# Antibody mutations at an N-acetyltransferase interface

The target is an N-acetyltransferase from Bacillota: MIIINMPLKREYIRELLDQKTYEGIAYRFVKQESMKMYFEASEESERAASVAKAVIKKSELGPALFFMVEYVR

The starting antibody Fv, numbered sequentially along each chain: VH: QVQLVQSGAEVKKPGASVKVSCKASGYTFTDYVIHWVRQAPGQGLEWMGYIDFEYGRTNYHQNFKDRVTMTRDTSISTAYMELSRLRSDDTAVYYCARNEQNTPPNGESSPWGQGTTVTVSS VL: DIVMSQSPSSLSASVGDRVTITCKSSQSLYFEAANKSVLAWYQQKPGKSPKLLIYWGSTRASGVPDRFSGSGSGTDFTLTISSLQPEDFATYYCQQLLLGLTFGQGTKLEIK

In silico complex, binder last:
Amino acid sequence: MIIINMPLKREYIRELLDQKTYEGIAYRFVKQESMKMYFEASEESERAASVAKAVIKKSELGPALFFMVEYVR
Amino acid sequence: QVQLVQSGAEVKKPGASVKVSCKASGYTFTDYVIHWVRQAPGQGLEWMGYIDFEYGRTNYHQNFKDRVTMTRDTSISTAYMELSRLRSDDTAVYYCARNEQNTPPNGESSPWGQGTTVTVSS
Amino acid sequence: DIVMSQSPSSLSASVGDRVTITCKSSQSLYFEAANKSVLAWYQQKPGKSPKLLIYWGSTRASGVPDRFSGSGSGTDFTLTISSLQPEDFATYYCQQLLLGLTFGQGTKLEIK
């Protein structure tokens, strides 16, 4: 499970990652609890969290956003 | 320790362009954002925009969008801000400031450059 | 955009005084994962770049004297100087980093 702690612009993040594949890893939005966005990844690993973080940082708004990405076993 | 060193003072005429450089040193050269902030004499800090150093993505404040270009060269760890069609009210000190993604400033990882004075006069 | 509003714009005080400066943000700066607000305070002296005083709303940066403290949460924040010293003559800015980077308009502190 990948958890993205996103205080702002959560709809933008959902559109960026949900049902998308990056570096061979497919992401699926599961749920949101407050600032936490839960995603399943086709590869459940720390690499999946790192790829998601890089995708956000590379996006148009990502460099302006304060967020954290975690992998939870 | 991370340090930002900016290019020297510039004197320009109205209508000209200026390009300020900001050279970074330290542990991680590409995994950060460089903000450009200016300060006119006696005025507050004015955010102009940022560039993501790793991927080169930019976001400009609307007041500067038509006149500013921010670039970077990862091979020499240097960011650039170019402001065109200069006016006398562009006279200011221009700062670069580094911020690591997803980390609040803490003094060690979020340095400011020393500032570059740009004077626009006829 | 997140708008930062400081009060007052300027003030005069004597050495030894307790000084407070307030900052309000147009949106909550709270970051739940850290249980803290993404707010910083800077000091700027004439001719110098801004110097970080406080981050995470209330954490003093390295080398910052104990007389500087930050408090508040969400949208309302306060910088306090508990016993003003001559070297505290400066302009003070609050700054948010939750969405981009924006500053309050500044508070000029003059020592009588």

All structures and changes in binding described here are computed predictions, not measurements.

## CDR-H1 and CDR-L1

Problem: Is the heavy-chain Phe29Ser variant worth synthesizing if the goal is tighter binding?

Solution: Likely yes, as predicted binding improves. Neither the aromatic ring nor the small, polar serine makes a lasting contact with the target from this CDR-H1 position, so the contacts do not explain the gain. This variant becomes the parent sequence.

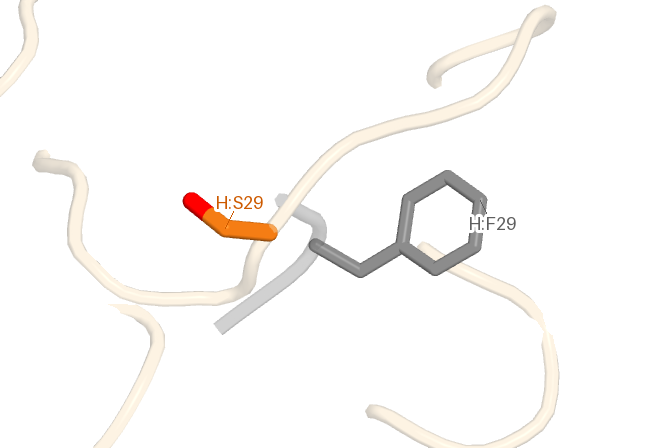
Heavy-chain Phe29Ser, with the old binder laid onto the new pose, the old side chain gray and the new one orange; target residues, blue in other close-ups, are too distant to appear. Throughout, dashed lines are the polar contacts of just the one model drawn; the text counts only contacts that most of the models share.

Problem: If we introduce light-chain Glu32Lys, does binding go down?

Solution: Yes, predicted binding drops sharply. In CDR-L1, the glutamate hydrogen-bonds to target Ser34 and rests against Met35. Lysine reverses the charge near target Lys36, which may cause repulsion, but the variant cannot be placed reliably on the target, so its contacts are unknown. The parent sequence stays.

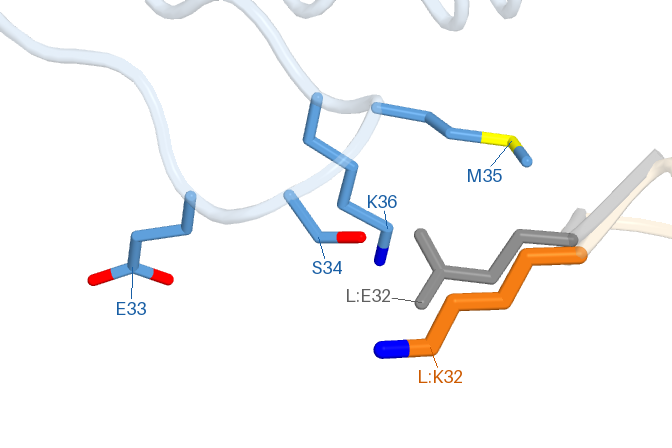
Light-chain Glu32Lys with target Glu33, Ser34, Met35 and Lys36.

Problem: In which direction does light-chain Phe31Ser shift affinity?

Solution: Downward, by a large predicted margin. This CDR-L1 phenylalanine lies against target Asn5, Pro7, Phe66, Phe67 and Met68, a mostly nonpolar patch. With serine, no dependable binding arrangement emerges, probably because so small and polar a side chain cannot cover that surface. The phenylalanine is kept.

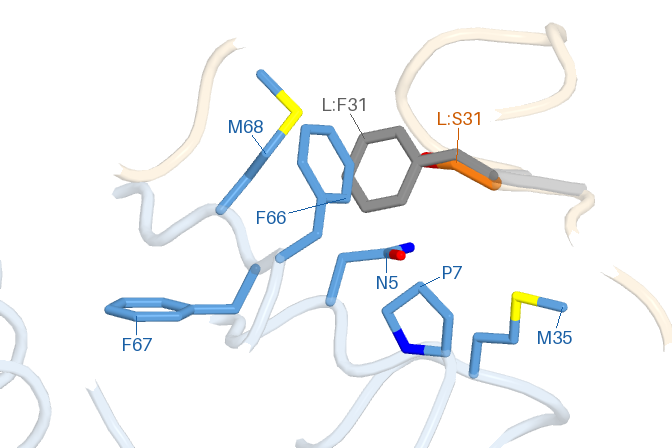
Light-chain Phe31Ser with target Asn5, Pro7, Met35, Phe66, Phe67 and Met68.

## CDR-H2, CDR-L1 and CDR-H3

Problem: Would swapping the parent sequence for the heavy-chain Tyr55Asp variant improve binding?

Solution: No, it is a predicted setback. The CDR-H2 tyrosine leans on target Lys57 and Lys58, whereas aspartate forms a salt bridge with Lys58 alone. Lysine has a long hydrocarbon stem, and covering these stems with a ring appears to be worth more than the new charge pair. The tyrosine remains.

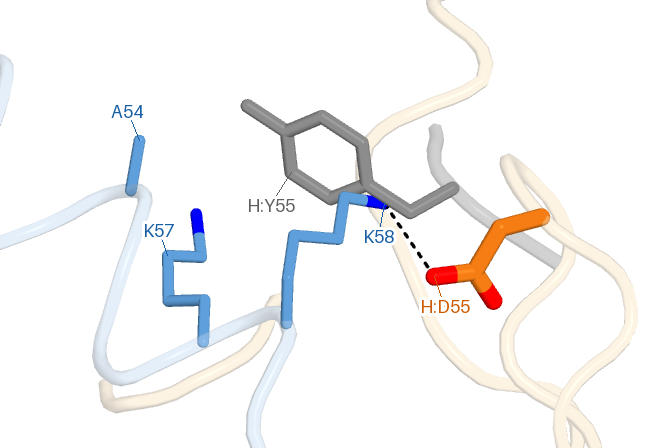
Heavy-chain Tyr55Asp with target Ala54, Lys57 and Lys58.

Problem: Is light-chain Glu32Met worth making for tighter binding?

Solution: No, it is predicted to bind worse. Methionine touches target Met35 and Lys36 but gives up the hydrogen bond to Ser34, a plausible cause of the decline. Elsewhere, heavy-chain Asp52 gains contact with target Pro63, heavy-chain Tyr50 loses its hydrogen bond to that residue's backbone, and light-chain Leu99 leaves target Ala64. The mutation is dropped.

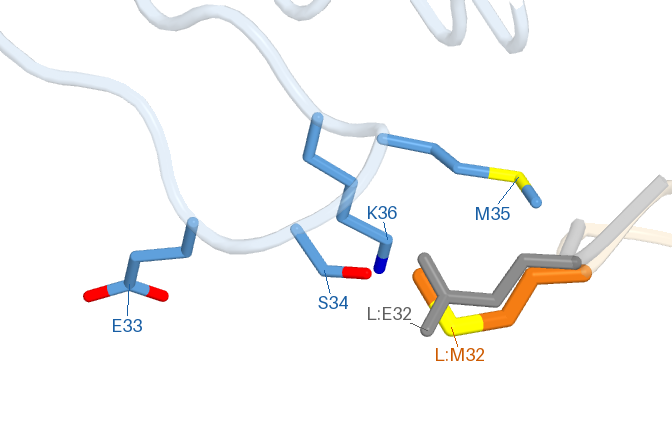
Light-chain Glu32Met with target Glu33, Ser34, Met35 and Lys36.

Problem: If we introduce heavy-chain Pro104Met + light-chain Ala33Trp, does binding go down?

Solution: No, predicted binding goes up. The CDR-H3 methionine sits against target Phe66, as proline does. In CDR-L1, tryptophan keeps alanine's contact with target Asn5 and also reaches Met68. The extra nonpolar coverage may help, but neither mutation is tried alone, so the credit cannot be assigned. Both enter the parent sequence.

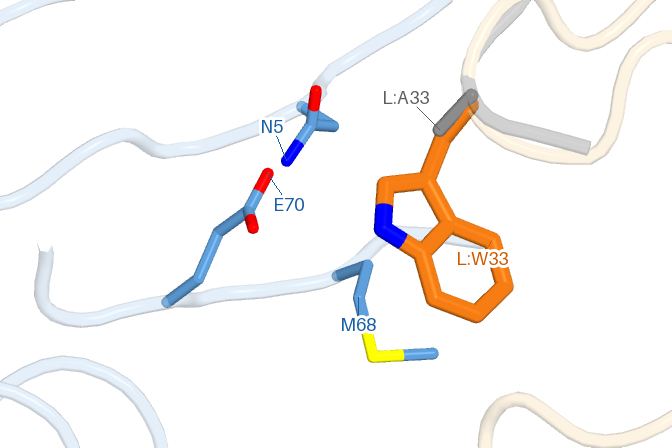
Light-chain Ala33Trp with target Asn5, Met68 and Glu70.

Problem: Which way does heavy-chain Tyr50Asn move affinity?

Solution: Upward, according to the prediction. The CDR-H2 tyrosine presses on target Pro63 and Ala64 and hydrogen-bonds to their backbones, while asparagine keeps only the bond to Pro63. Meanwhile, light-chain Leu97 gains contact with target Phe66, and light-chain Leu99 with target Lys9. The smaller residue may let CDR-L3 settle closer. The mutation is carried forward.

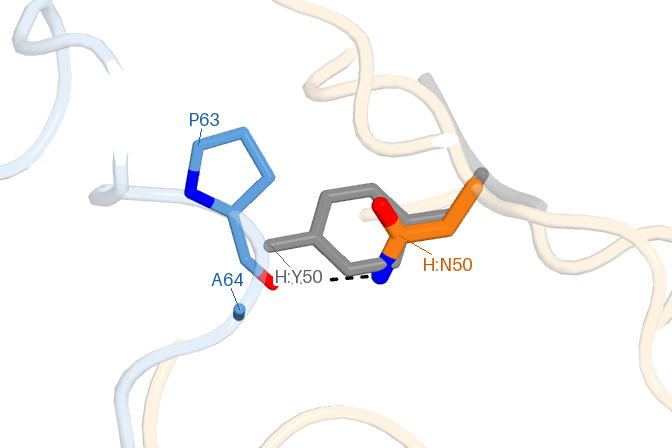
Heavy-chain Tyr50Asn with target Pro63 and Ala64.

## The light-chain loops and CDR-H2

Problem: Would light-chain Glu32Asp + Val38Gly improve on the parent sequence?

Solution: No, it is a large predicted setback. Aspartate preserves glutamate's contacts with target Ser34 and Met35. Glycine, however, loses valine's contact with target Phe66, and light-chain Phe31 parts from target Phe67. Poorer packing around these rings is a likely cause, although the two CDR-L1 mutations are not tested separately. Neither is adopted.

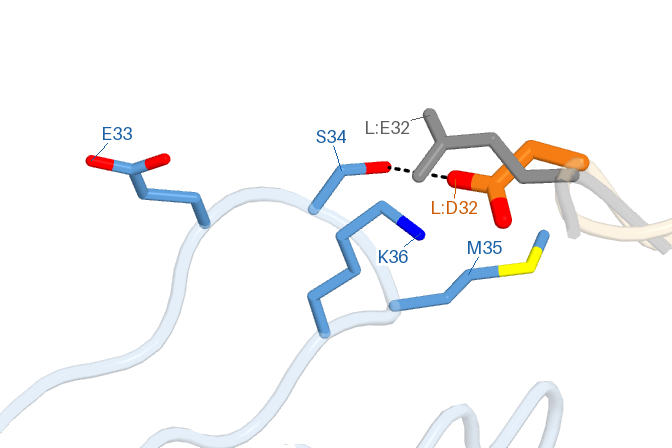
Light-chain Glu32Asp with target Glu33, Ser34, Met35 and Lys36.

Problem: Does light-chain Tyr30Gly merit synthesis if the aim is higher affinity?

Solution: No, it is expected to bind far worse. The tyrosine only grazes target Pro7 and Met35, and glycine only grazes Met35. Light-chain Leu97 and Leu99 lose target Phe66 and Lys9, respectively, although heavy-chain Arg57 gains target Lys58 and light-chain Phe31 gains target Met68. The tyrosine may support the shape of CDR-L1 in a way flexible glycine cannot. It stays.

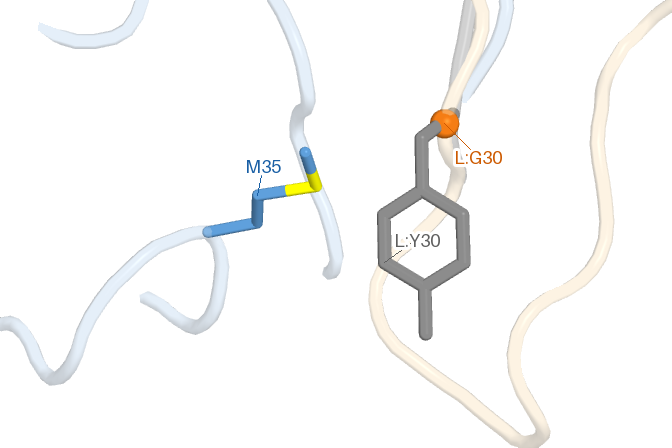
Light-chain Tyr30Gly with target Met35.

Problem: Does binding fall with heavy-chain Asn50Gln + light-chain Leu98His?

Solution: Yes, predicted binding falls steeply. In the parent sequence, the asparagine bonds to the backbone of target Pro63, and the CDR-L3 leucine nestles against target Pro7 and Leu8. A longer amide or a polar ring could disturb these fits, but the modelled complex is too uncertain to show how. Both mutations are discarded.

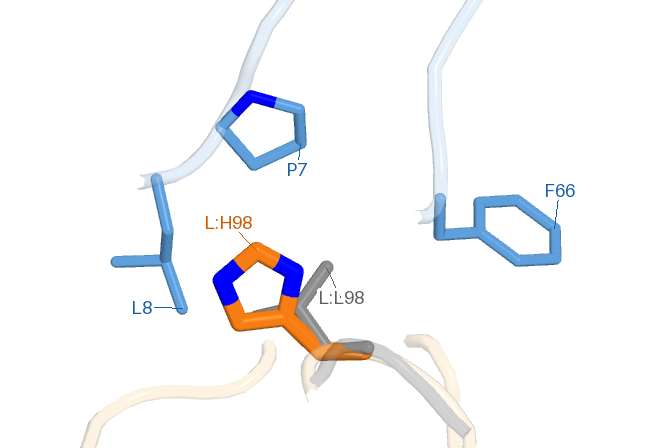
Light-chain Leu98His, with the variant laid onto the earlier design's pose, beside target Pro7, Leu8 and Phe66.

Problem: In which direction does heavy-chain Tyr55His + light-chain Glu32Val shift affinity?

Solution: Downward, and the predicted loss is large. Histidine retains tyrosine's contacts with target Lys57 and Lys58. Valine still touches target Met35 but cannot make glutamate's hydrogen bond to Ser34. This echoes the methionine variant, though histidine's smaller ring may also contribute. The parent sequence is unchanged.

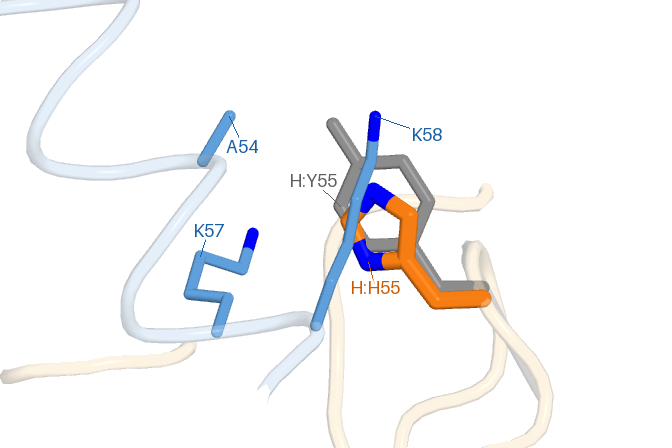
Heavy-chain Tyr55His with target Ala54, Lys57 and Lys58.

Problem: Would switching to light-chain Leu98His alone improve binding?

Solution: No, it is a major predicted setback. Histidine still meets target Pro7 and Leu8, and light-chain Trp33 even gains a hydrogen bond to target Glu70. A polar ring presumably suits this greasy spot less well than leucine. The mutation could by itself account for the earlier loss with heavy-chain Asn50Gln, whose own effect remains unknown. The leucine is retained.

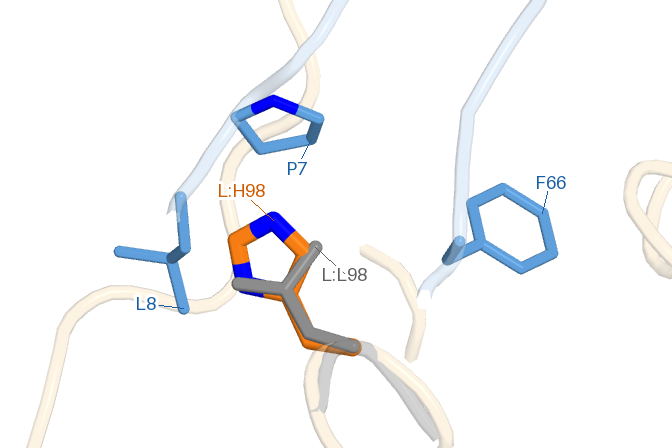
Light-chain Leu98His with target Pro7, Leu8 and Phe66.

## The heavy-chain loops and the target's helical lysines

Problem: Is heavy-chain Asn102Tyr worth synthesizing for tighter binding?

Solution: Probably not, as predicted binding is about the same. This CDR-H3 position trades contact with target Phe67 for Lys53 and Met68, while heavy-chain Gln101 gains hydrogen bonds to the backbones of target Gly62 and Leu65. The gains and the loss may cancel. The parent sequence keeps its asparagine.

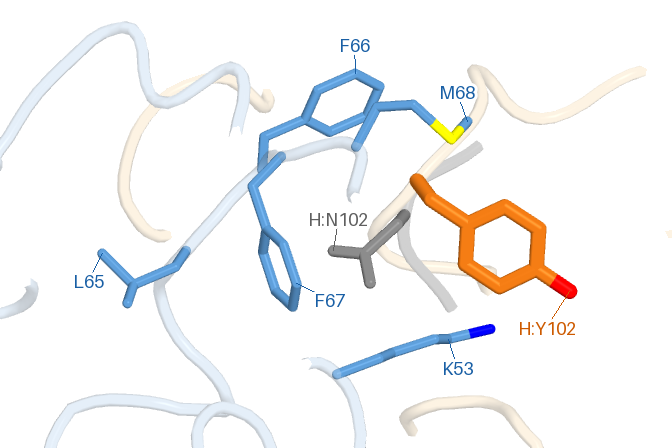
Heavy-chain Asn102Tyr with target Lys53, Leu65, Phe66, Phe67 and Met68.

Problem: If we introduce heavy-chain Tyr55Asp into the current parent sequence, does binding go down?

Solution: Yes, predicted binding drops. The ring's packing against target Lys57 and Lys58 gives way to a glancing contact with Lys58. Heavy-chain Asp31 loses its salt bridge to target Lys53, and heavy-chain Arg57 exchanges target Pro63 for Lys58. A loss in both backgrounds suggests that negative charge cannot replace the ring, which is kept.

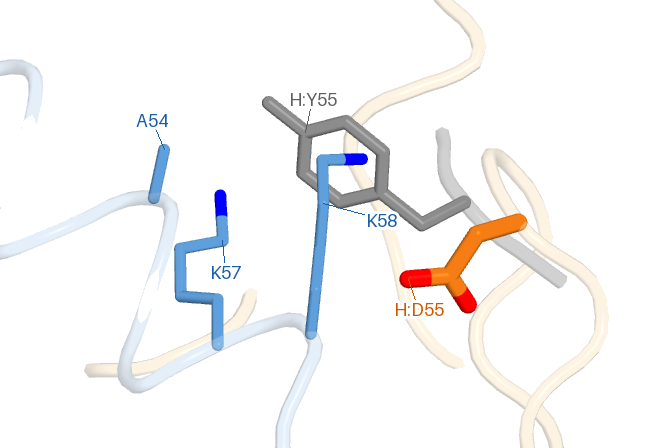
Heavy-chain Tyr55Asp beside target Ala54, Lys57 and Lys58.

Problem: Which way does heavy-chain Asp31Glu shift affinity?

Solution: Neither way, with predicted affinity roughly unchanged. The CDR-H1 aspartate forms salt bridges with target Lys53 and Lys57, whereas the longer glutamate merely brushes Lys57. A nearby negative charge may be enough, or these bridges may add little. The mutation is not carried forward.

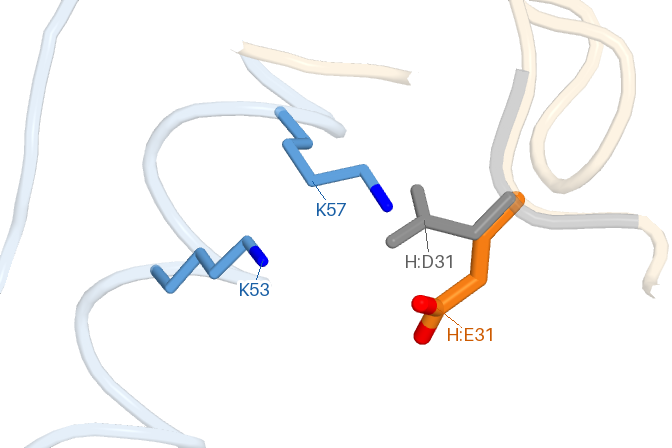
Heavy-chain Asp31Glu with target Lys53 and Lys57.

## The whole interface

The best design overall carries heavy-chain Phe29Ser + Tyr50Asn + Pro104Met and light-chain Ala33Trp. It is predicted to bind far better than the starting antibody, and its interface is modelled with confidence.

Its sequence: VH: QVQLVQSGAEVKKPGASVKVSCKASGYTSTDYVIHWVRQAPGQGLEWMGNIDFEYGRTNYHQNFKDRVTMTRDTSISTAYMELSRLRSDDTAVYYCARNEQNTMPNGESSPWGQGTTVTVSS VL: DIVMSQSPSSLSASVGDRVTITCKSSQSLYFEWANKSVLAWYQQKPGKSPKLLIYWGSTRASGVPDRFSGSGSGTDFTLTISSLQPEDFATYYCQQLLLGLTFGQGTKLEIK

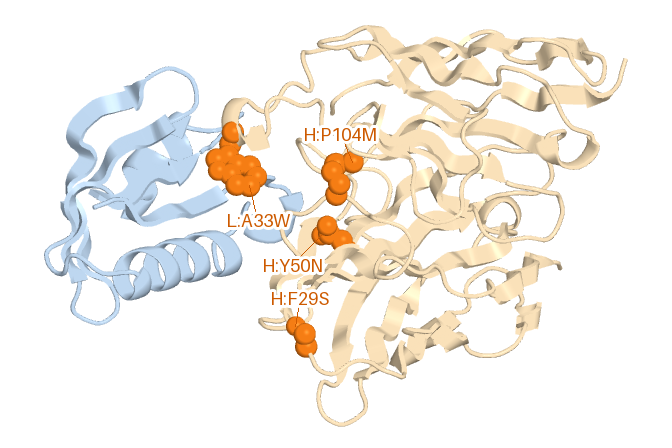
The final complex, with the target pale blue, the binder pale orange and the side chains that differ from the start as orange spheres.

The predictions favor broad nonpolar coverage of target Pro7, Leu8, Phe66, Phe67 and Met68. Light-chain Phe31 and Leu98 are central, supplying an aromatic ring and an aliphatic side chain, while light-chain Val38, Trp56 and Leu97 gather around target Phe66. Heavy-chain Met104 and light-chain Trp33 are favored as a pair.

Around this core, the predictions favor an acidic hydrogen-bond partner for target Ser34 at light-chain position 32, tyrosine at heavy-chain position 55 against target Lys57 and Lys58, and compact asparagine at heavy-chain position 50 beside target Pro63. Heavy-chain Ser29 is also favored, for unclear reasons. Heavy-chain position 31 accepts either acid, and heavy-chain position 102 accepts asparagine or tyrosine.

The predictions argue against serine at light-chain position 31, histidine at 98, a basic or nonpolar residue at 32, and glycine at 30 or, less certainly, 38. They also disfavor trading the ring of heavy-chain Tyr55 for aspartate, even though it faces lysines.